The binder covers a patch of β-strands on a PrcB family protease complex subunit from Thermaceae, where exposed valines and isoleucines lie beside glutamates and other polar groups. All structures and binding outcomes here are computed predictions, and none comes from an experiment.

Target: PRRKPGPNPPAFLTWPPAPSVDFRTRSVAAFFWGLKPTGGYGLEVVGITYAGGTARVILNLQSPRPGAIVTQALTSPYVILELERVSRVVFTEPSGRVLAEARE

Starting nanobody: QLQLVESGGGLVQAGGSLRLSCTASGSGSPTGWFRQGPGKEREFVAYISSRNGNAYYADSVKGRFTISRDNAKNTLYLQMNSLKSEDTAVYYCAAVVKGPYPPSFVWGKGTRVTVSS

Folding the sequences together gives this model.
């Protein structure tokens, strides 16, 4: 199950080679934070919890601090995760703020 | 193969303290703590960023719990002070394991904390 993220959505991705994931028992989900003007943006997985056919993926999104020395090149932070089989994925911050969600 | 082993749980009276440890074997470092109380879903407790070292806490534990990491021992700690009965749960250490595709998320087996009134 793939989904489209927030206001800077990347294109949907397909993997050129088939992954070694059995989609009858597993799910794959992706979050694309979107195109960034510089380096210095961080995207980390805090954790994943499961309830009622939903995977909640908790992400830590960090922007460069003012004055940070960063590369002056475009970047596109993202994460792709193998999950237990689910029908819904919700991406949140540690605070519980919803970043994006997708349903099968 | 990343394996996570939690320790330090036990029975403690309300108002008491415990220190949980999580040691990783294999490649990767643990960065977070979660817990599952009786009849409840697993919930976020604390996280320490490997990128910048900043700590993040659930509202219910802020000011009482402190996460830290000893990189030399590849060990993550959770100092739990001013414990309440609502903190009773199995506590799980967590890490992300990167692989060729897609990366996956790993839990330890958990360590039980019981807070008696």
């Amino acid at each position: 199950p793939r989904r489209k993220p927030g206001p800077n959505p990347p294109a949907f991705l397909t993997w050129p080679p088939a992954p070694s994931v059995d989609f009858r028992t597993r799910s794959v989900a992706a979050f694309f934070w979107g195109l960034k003007p510089t380096g210095g943006y961080g995207l980390e997985v805090v954790g994943i919890t499961y309830a009622g056919g939903t995977a909640r993926v908790i992400l830590n999104l960090q922007s460069p601090r003012p004055g940070a020395i960063v590369t002056q090149a475009l970047t596109s932070p993202y994460v792709i995760l193998e999950l237990e089989r689910v029908s819904r994925v919700v991406f949140t911050e540690p605070s519980g703020r919803v970043l994006a969600e997708a349903r099968e | 193969q990343l394996q996570l082993v939690e320790s330090g749980g036990g029975l403690v009276q309300a108002g008491g303290s415990l220190r949980l440890s999580c040691t990783a074997s294999g490649s990767g470092s643990p960065t977070g703590w979660f817990r599952q109380g009786p009849g409840k879903e697993r919930e976020f407790v604390a996280y320490i960023s490997s990128r910048n070292g900043n700590a993040y806490y659930a509202d219910s534990v802020k000011g009482r719990f402190t996460i830290s990491r000893d990189n030399a021992k590849n060990t993550l700690y959770l100092q739990m002070n001013s414990l309440k009965s609502e903190d009773t749960a199995v506590y799980y250490c967590a890490a992300v394991v990167k692989g060729p595709y897609p990366p996956s998320f790993v839990w330890g087996k958990g360590t039980r904390v019981t807070v008696s009134s």

Numbering is sequential along each chain, not by an antibody scheme. The binder's framework residues Phe34, Phe44 and Tyr47 lie over the target strand running from Glu44 to Thr49. Its CDR2 region meets target Glu44 and Asn60, while CDR3 reaches target Ile80 and Glu82. Each trial is built on and compared with the reference, meaning the best design so far.

## Trial 1: F105I

What is modeled here is F105I, and it appears to enhance binding. In CDR3, Phe105 rests against target Gly47 and Ile48, whereas Ile105 keeps only Ile48. A compact aliphatic side chain may fit this spot better than a ring. The substitution joins the reference.

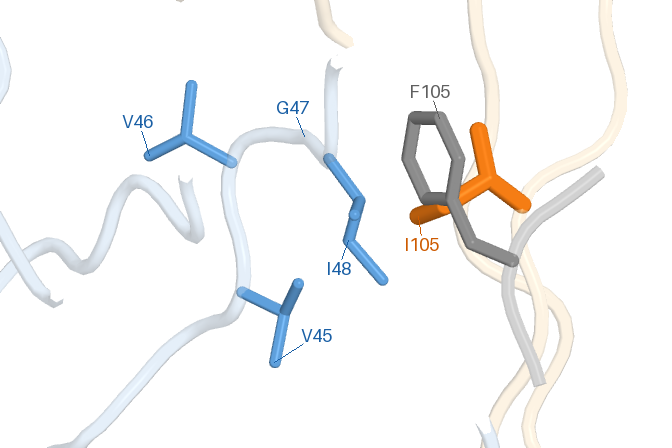
F105I, with the old side chain gray, the new one orange, and target Val45, Val46, Gly47 and Ile48 blue. The close-ups each come from a single predicted structure, whose polar contacts are dashed; only those that persist from model to model count as bonds in the text.

## Trial 2: V96W/Y101W

V96W/Y101W is predicted to weaken binding greatly. In the reference, CDR3 residues Val96 and Tyr101 touch target Val45 and Ile80, respectively. With two tryptophans, the binder cannot be placed reliably. Excess bulk is plausible, but neither substitution is isolated.

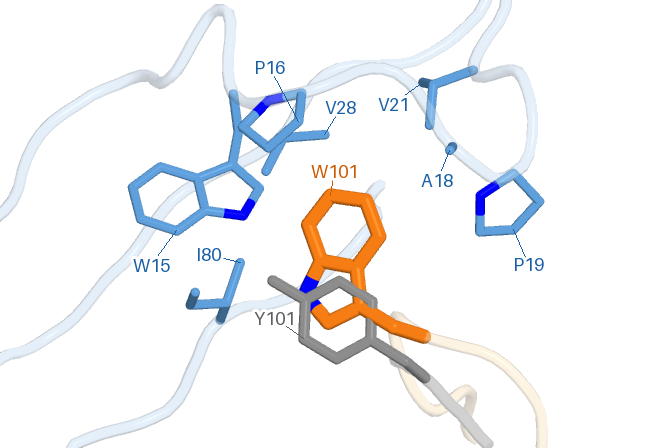
Y101W near target Trp15, Ala18, Val21 and Ile80.

## Trial 3: V96R

V96R: a much worse binder in the prediction. Valine's nonpolar contact with target Val45 gives way to an uncertain complex. Since both large replacements fare badly, binder position 96 probably has little room.

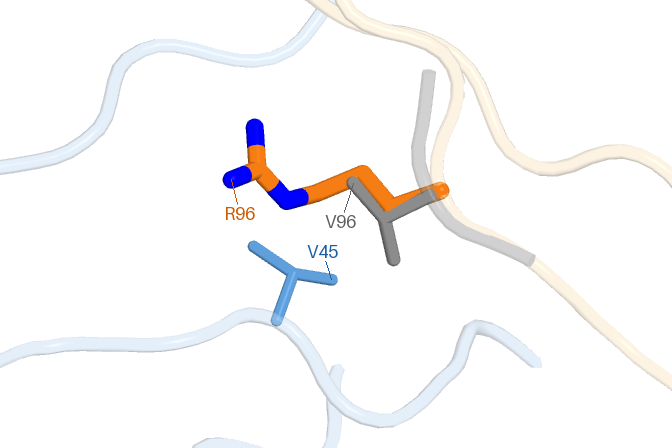
V96R beside target Val45.

## Trial 4: S49G/I105L

For S49G/I105L, the predicted outcome is a large loss of affinity. Glycine removes the hydroxyl that bonds to target Glu44, and leucine reshapes the side chain facing target Ile48. No dependable binding mode emerges, and either change could be responsible.

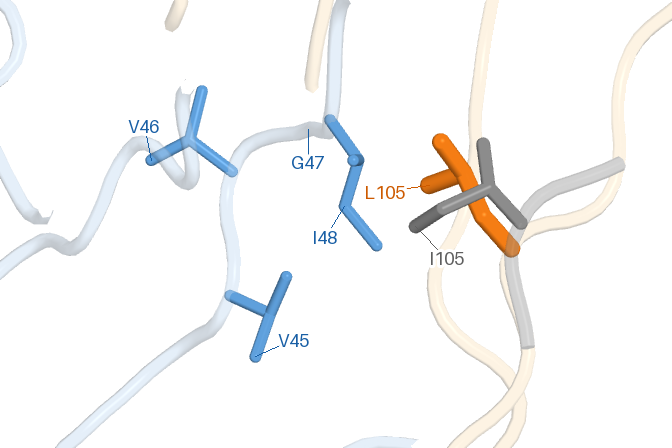
I105L beside target Val45 through Ile48.

## Trial 5: S50Y/R51T

The modeled complex suggests that S50Y/R51T leaves binding about unchanged. Binder position 50 only grazes target Glu44 as either residue. Thr51 loses arginine's hydrogen bond to the target Gly40 backbone, but keeps its backbone bond to Glu44 and adds a side-chain bond there. The trade may be even, and the reference stays.

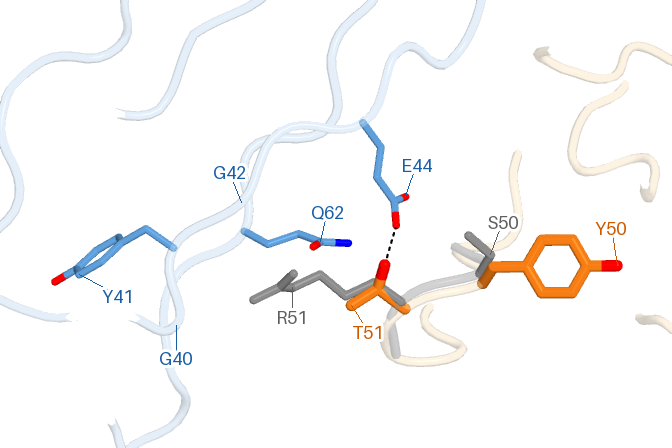
S50Y/R51T near target Gly40, Glu44 and Gln62.

## Trial 6: Y56L

The computed binding outcome for Y56L is a loss. Tyr56, just past the CDR2 loop, hydrogen-bonds to target Asn60 and lies against both Asn60 and Pro94. Leucine, shorter and without a hydroxyl, retains only the Asn60 packing. A new contact between binder Arg42 and target Thr49 apparently does not compensate.

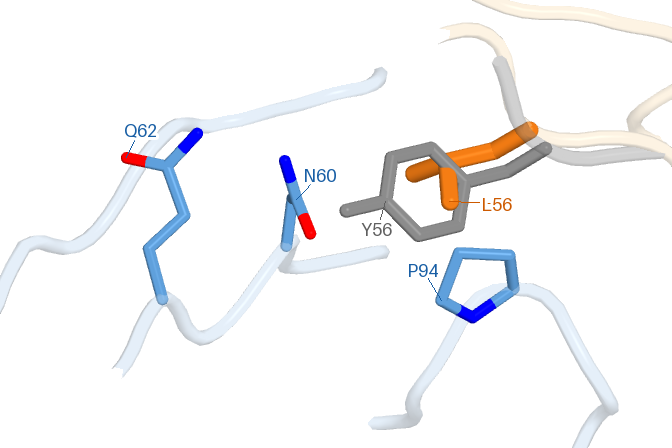
Y56L near target Asn60, Gln62 and Pro94.

## Trial 7: S49H/Y101M

Here the model is of S49H/Y101M, which appears to impair binding severely. A ring replaces the small serine bonded to target Glu44, and a flexible chain replaces the tyrosine against target Ile80. The resulting placement is too uncertain to show which matters more.

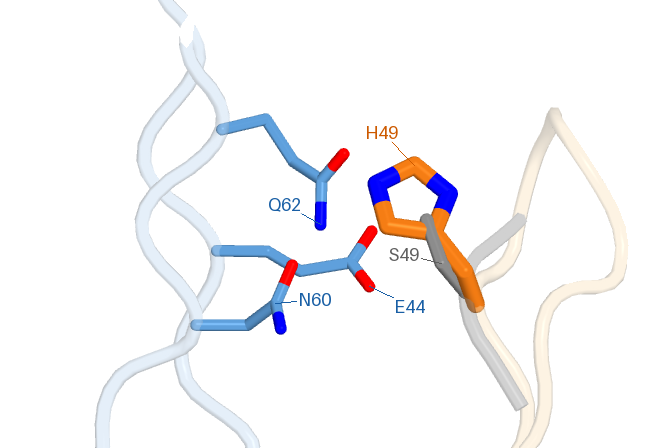
S49H near target Glu44, Asn60 and Gln62.

## Trial 8: P103Y

P103Y has essentially no effect on predicted binding. Pro103 in CDR3 only skims target Val79 through Leu81. Tyr103, which has the backbone NH that proline lacks, forms main-chain hydrogen bonds with target Ile80 and Glu82, while binder Pro102 settles against Ile80. These additions bring no clear benefit, so proline stays.

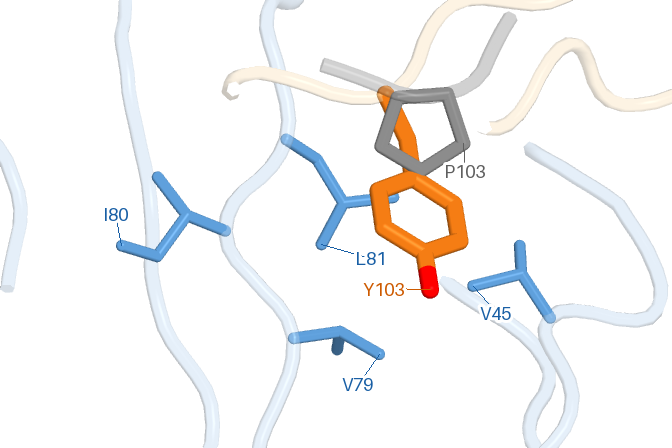
P103Y near target Val45, Val79, Ile80 and Leu81.

## Trial 9: N52Y

N52Y: a worse binder, as modeled. Asn52 in CDR2 hardly reaches target Gln62, while tyrosine leans on both Gln62 and Arg65. Binder Arg42 also gains contact with target Thr49, and binder Ser50 a backbone bond to target Glu44. These added contacts do not explain the loss.

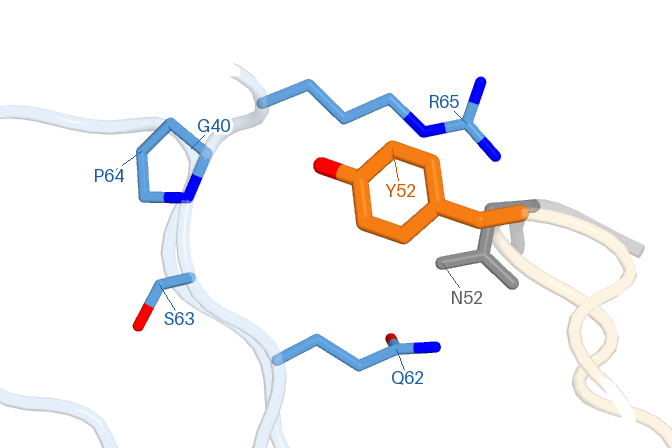
N52Y near target Gln62 and Arg65.

## Trial 10: S50E

For S50E, the prediction is a gain of affinity. Serine and glutamate both merely brush target Glu44, and an acid near another acid is no obvious advantage. Binder Ile105 gains contact with target Gly47, so the effect may be indirect. Glu50 is carried forward.

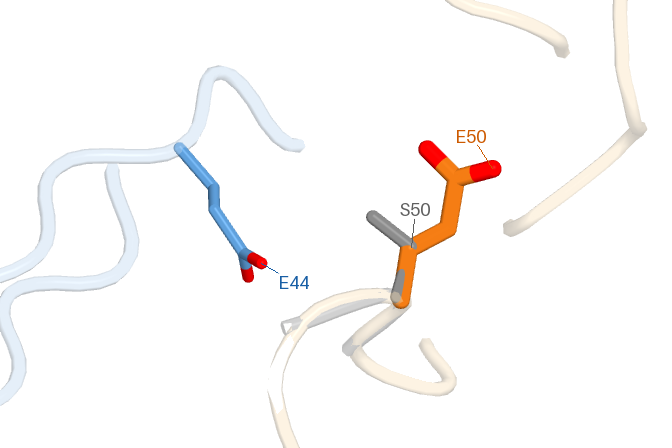
S50E beside target Glu44.

## Trial 11: S49K/P103W

Modeling suggests that S49K/P103W loosens binding. Ser49 hydrogen-bonds to target Glu44 and Gln62, whereas lysine only lies against Glu44 despite its complementary charge. Binder Tyr47 loses target Asn60, and binder Arg51 loses target Gly42 and its backbone bond to Glu44.

Trp103 keeps proline's contact with target Val79, drops Leu81 and pairs with the Ile80 and Glu82 backbone. Binder Tyr56 and Tyr101 gain bonds to target Gln62 and Tyr78, respectively. Disruption around Lys49 may outweigh these gains, though the pair cannot be separated.

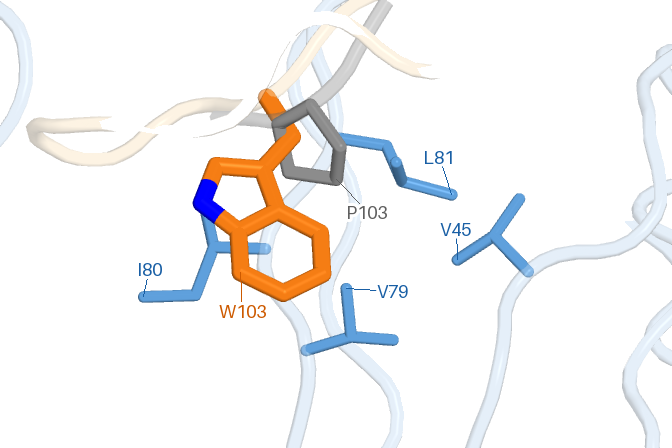
P103W near target Val45, Val79, Ile80 and Leu81.

## Trial 12: P102G/S104T

Against the reference, the expected binding outcome for P102G/S104T is a gain. Pro102 sits against target Ile80 and Leu81, while glycine scarcely meets Ile80. Neither residue at binder position 104 makes lasting contact. Binder Tyr101 now reaches target Glu82, perhaps because CDR3 can settle differently. Both substitutions are kept.

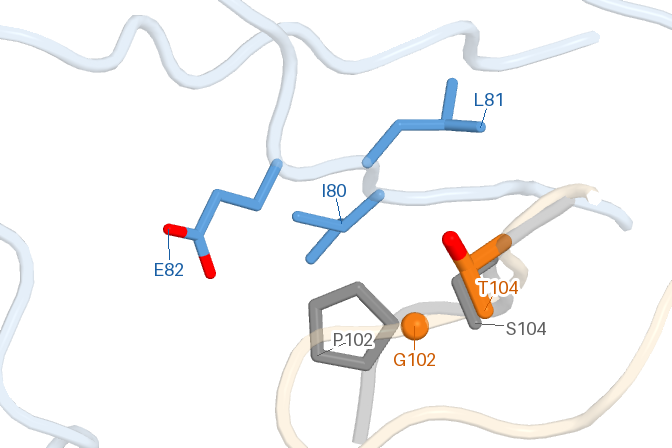
P102G/S104T near target Ile80, Leu81 and Glu82.

## Trial 13: Y47L

Y47L, when modeled, appears to impair binding drastically. Framework Tyr47 hydrogen-bonds to target Glu44 while covering target Val46 and Asn60. With leucine, no convincing complex forms. Hydrophobicity alone seems insufficient, so the ring, the hydroxyl or both probably matter.

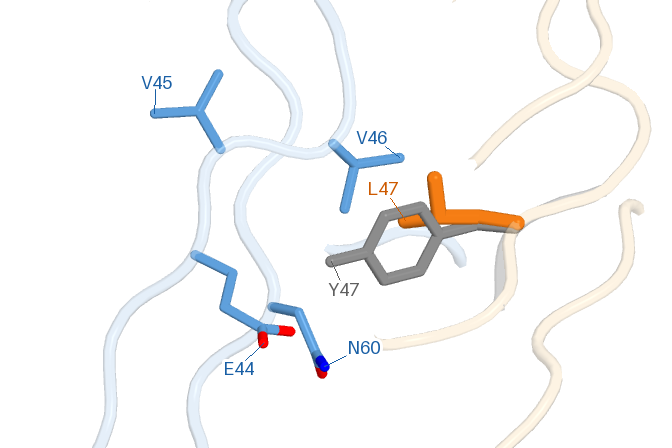
Y47L laid onto the reference pose, with target Glu44, Val46 and Asn60.

## Trial 14: R51I/P103D

R51I/P103D makes little difference to computed binding. Ile51 loses arginine's hydrogen bonds to target Gly40 and Gln62, but preserves the Gly42 contact and backbone bond to Glu44. Asp103 exchanges packing against target Val45, Val79 and Leu81 for main-chain bonds to Ile80 and Glu82. Binder Glu50 gains a backbone bond to target Glu44 but brings their negative charges close. These effects may cancel, and neither substitution is kept.

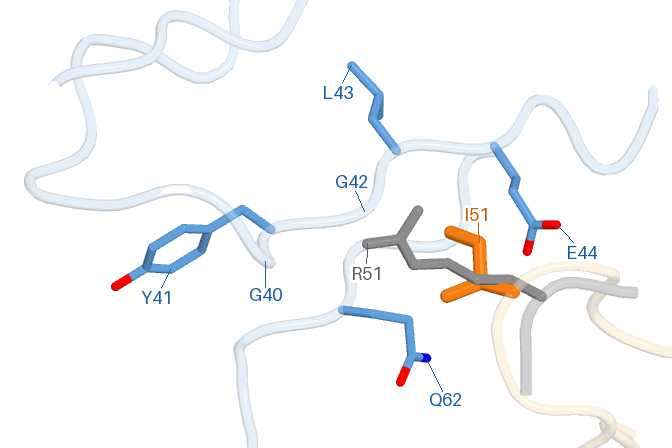
R51I near target Gly40, Gly42, Glu44 and Gln62.

## Trial 15: Y47N/S49F

Y47N/S49F: a far poorer predicted binder. Two hydroxyls that bond to target Glu44 disappear, along with the ring over target Val46 and Asn60. The binder finds no trustworthy orientation, consistent with the earlier losses involving these positions.

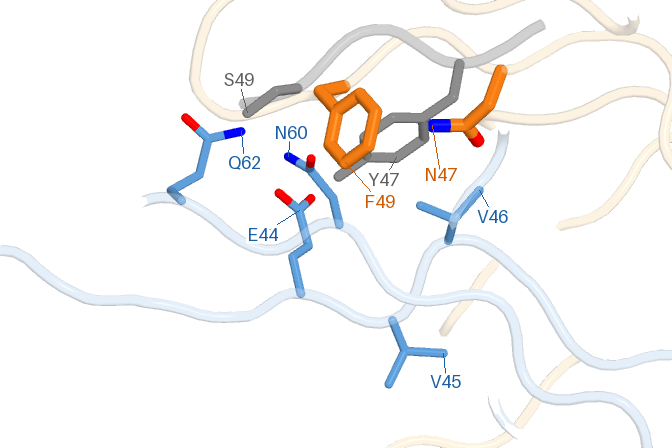
Y47N/S49F near target Glu44, Val46, Asn60 and Gln62.

## Trial 16: Y56L/P103L

For Y56L/P103L, predicted affinity rises. Leu103 gives up proline's contacts with target Val79 and Leu81, but holds Val45 while pairing with the Ile80 and Glu82 backbone. Binder Thr104 also bonds to that Glu82 backbone.

Leu56 again keeps only its packing against target Asn60, and binder Phe44, Tyr47 and Arg51 lose packing with target Ile58, Asn60 and Gln62, respectively. Because Y56L alone is unfavorable in an earlier background, Leu103 is the likelier source of the gain. Both enter the reference.

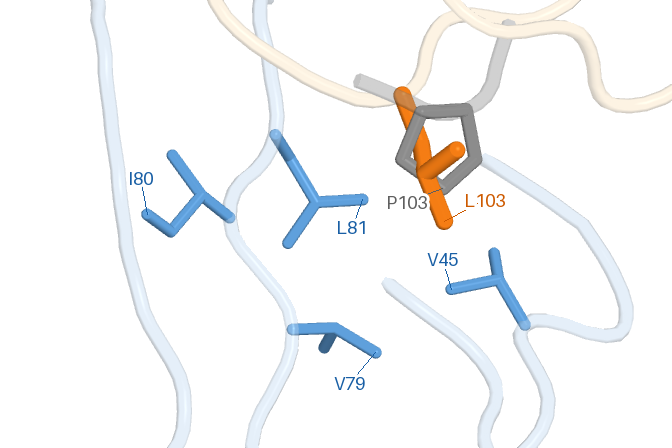
P103L near target Val45, Val79, Ile80 and Leu81.

## Trial 17: K98R/I105F

The modeled complex indicates that K98R/I105F loosens binding. Binder position 98 has no stable target contact either way. Phe105 adds target Val46 to Gly47 and Ile48, but binder Tyr101 loses target Glu82 and binder Leu103 loses target Val45. The ring may displace CDR3, which would fit trial 1.

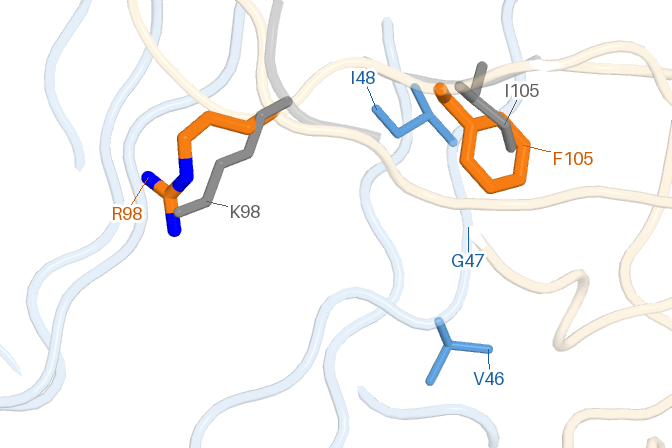
K98R/I105F with target Val46, Gly47 and Ile48.

## The resulting design

The best design carries S50E/Y56L/P102G/P103L/S104T/F105I. It is predicted to bind far better than the start, with a confidently modeled interface.

Final sequence: QLQLVESGGGLVQAGGSLRLSCTASGSGSPTGWFRQGPGKEREFVAYISERNGNALYADSVKGRFTISRDNAKNTLYLQMNSLKSEDTAVYYCAAVVKGPYGLTIVWGKGTRVTVSS

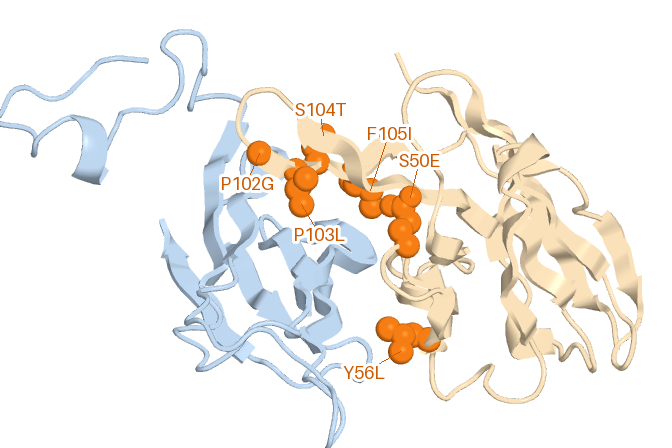
The whole complex, with the target pale blue, the binder pale orange and the substituted side chains as orange spheres.

## What this target wants

The predictions favor a tyrosine at binder position 47 and a small hydroxyl-bearing residue at 49, both bonded to target Glu44. Around them, binder Phe34 and Phe44 cover the nonpolar strand surface, although neither is varied. Binder position 51 seems more tolerant, keeping its backbone bond as arginine, threonine or isoleucine. Glutamate is favored at 50 for unclear reasons.

In CDR3, the predictions favor modest aliphatic side chains: Val96 and Leu103 against target Val45, and Ile105 against target Gly47 and Ile48. Gly102 and Thr104 help as a pair. Every replacement for Pro103 pairs with the target backbone, but only leucine also contacts target Val45 and accompanies a gain.

The changes to avoid are large residues at binder positions 49 and 96, loss of Tyr47, tyrosine at 52, phenylalanine at 105 and Y56L on its own. Extra contacts alone are a poor guide to predicted affinity on this surface.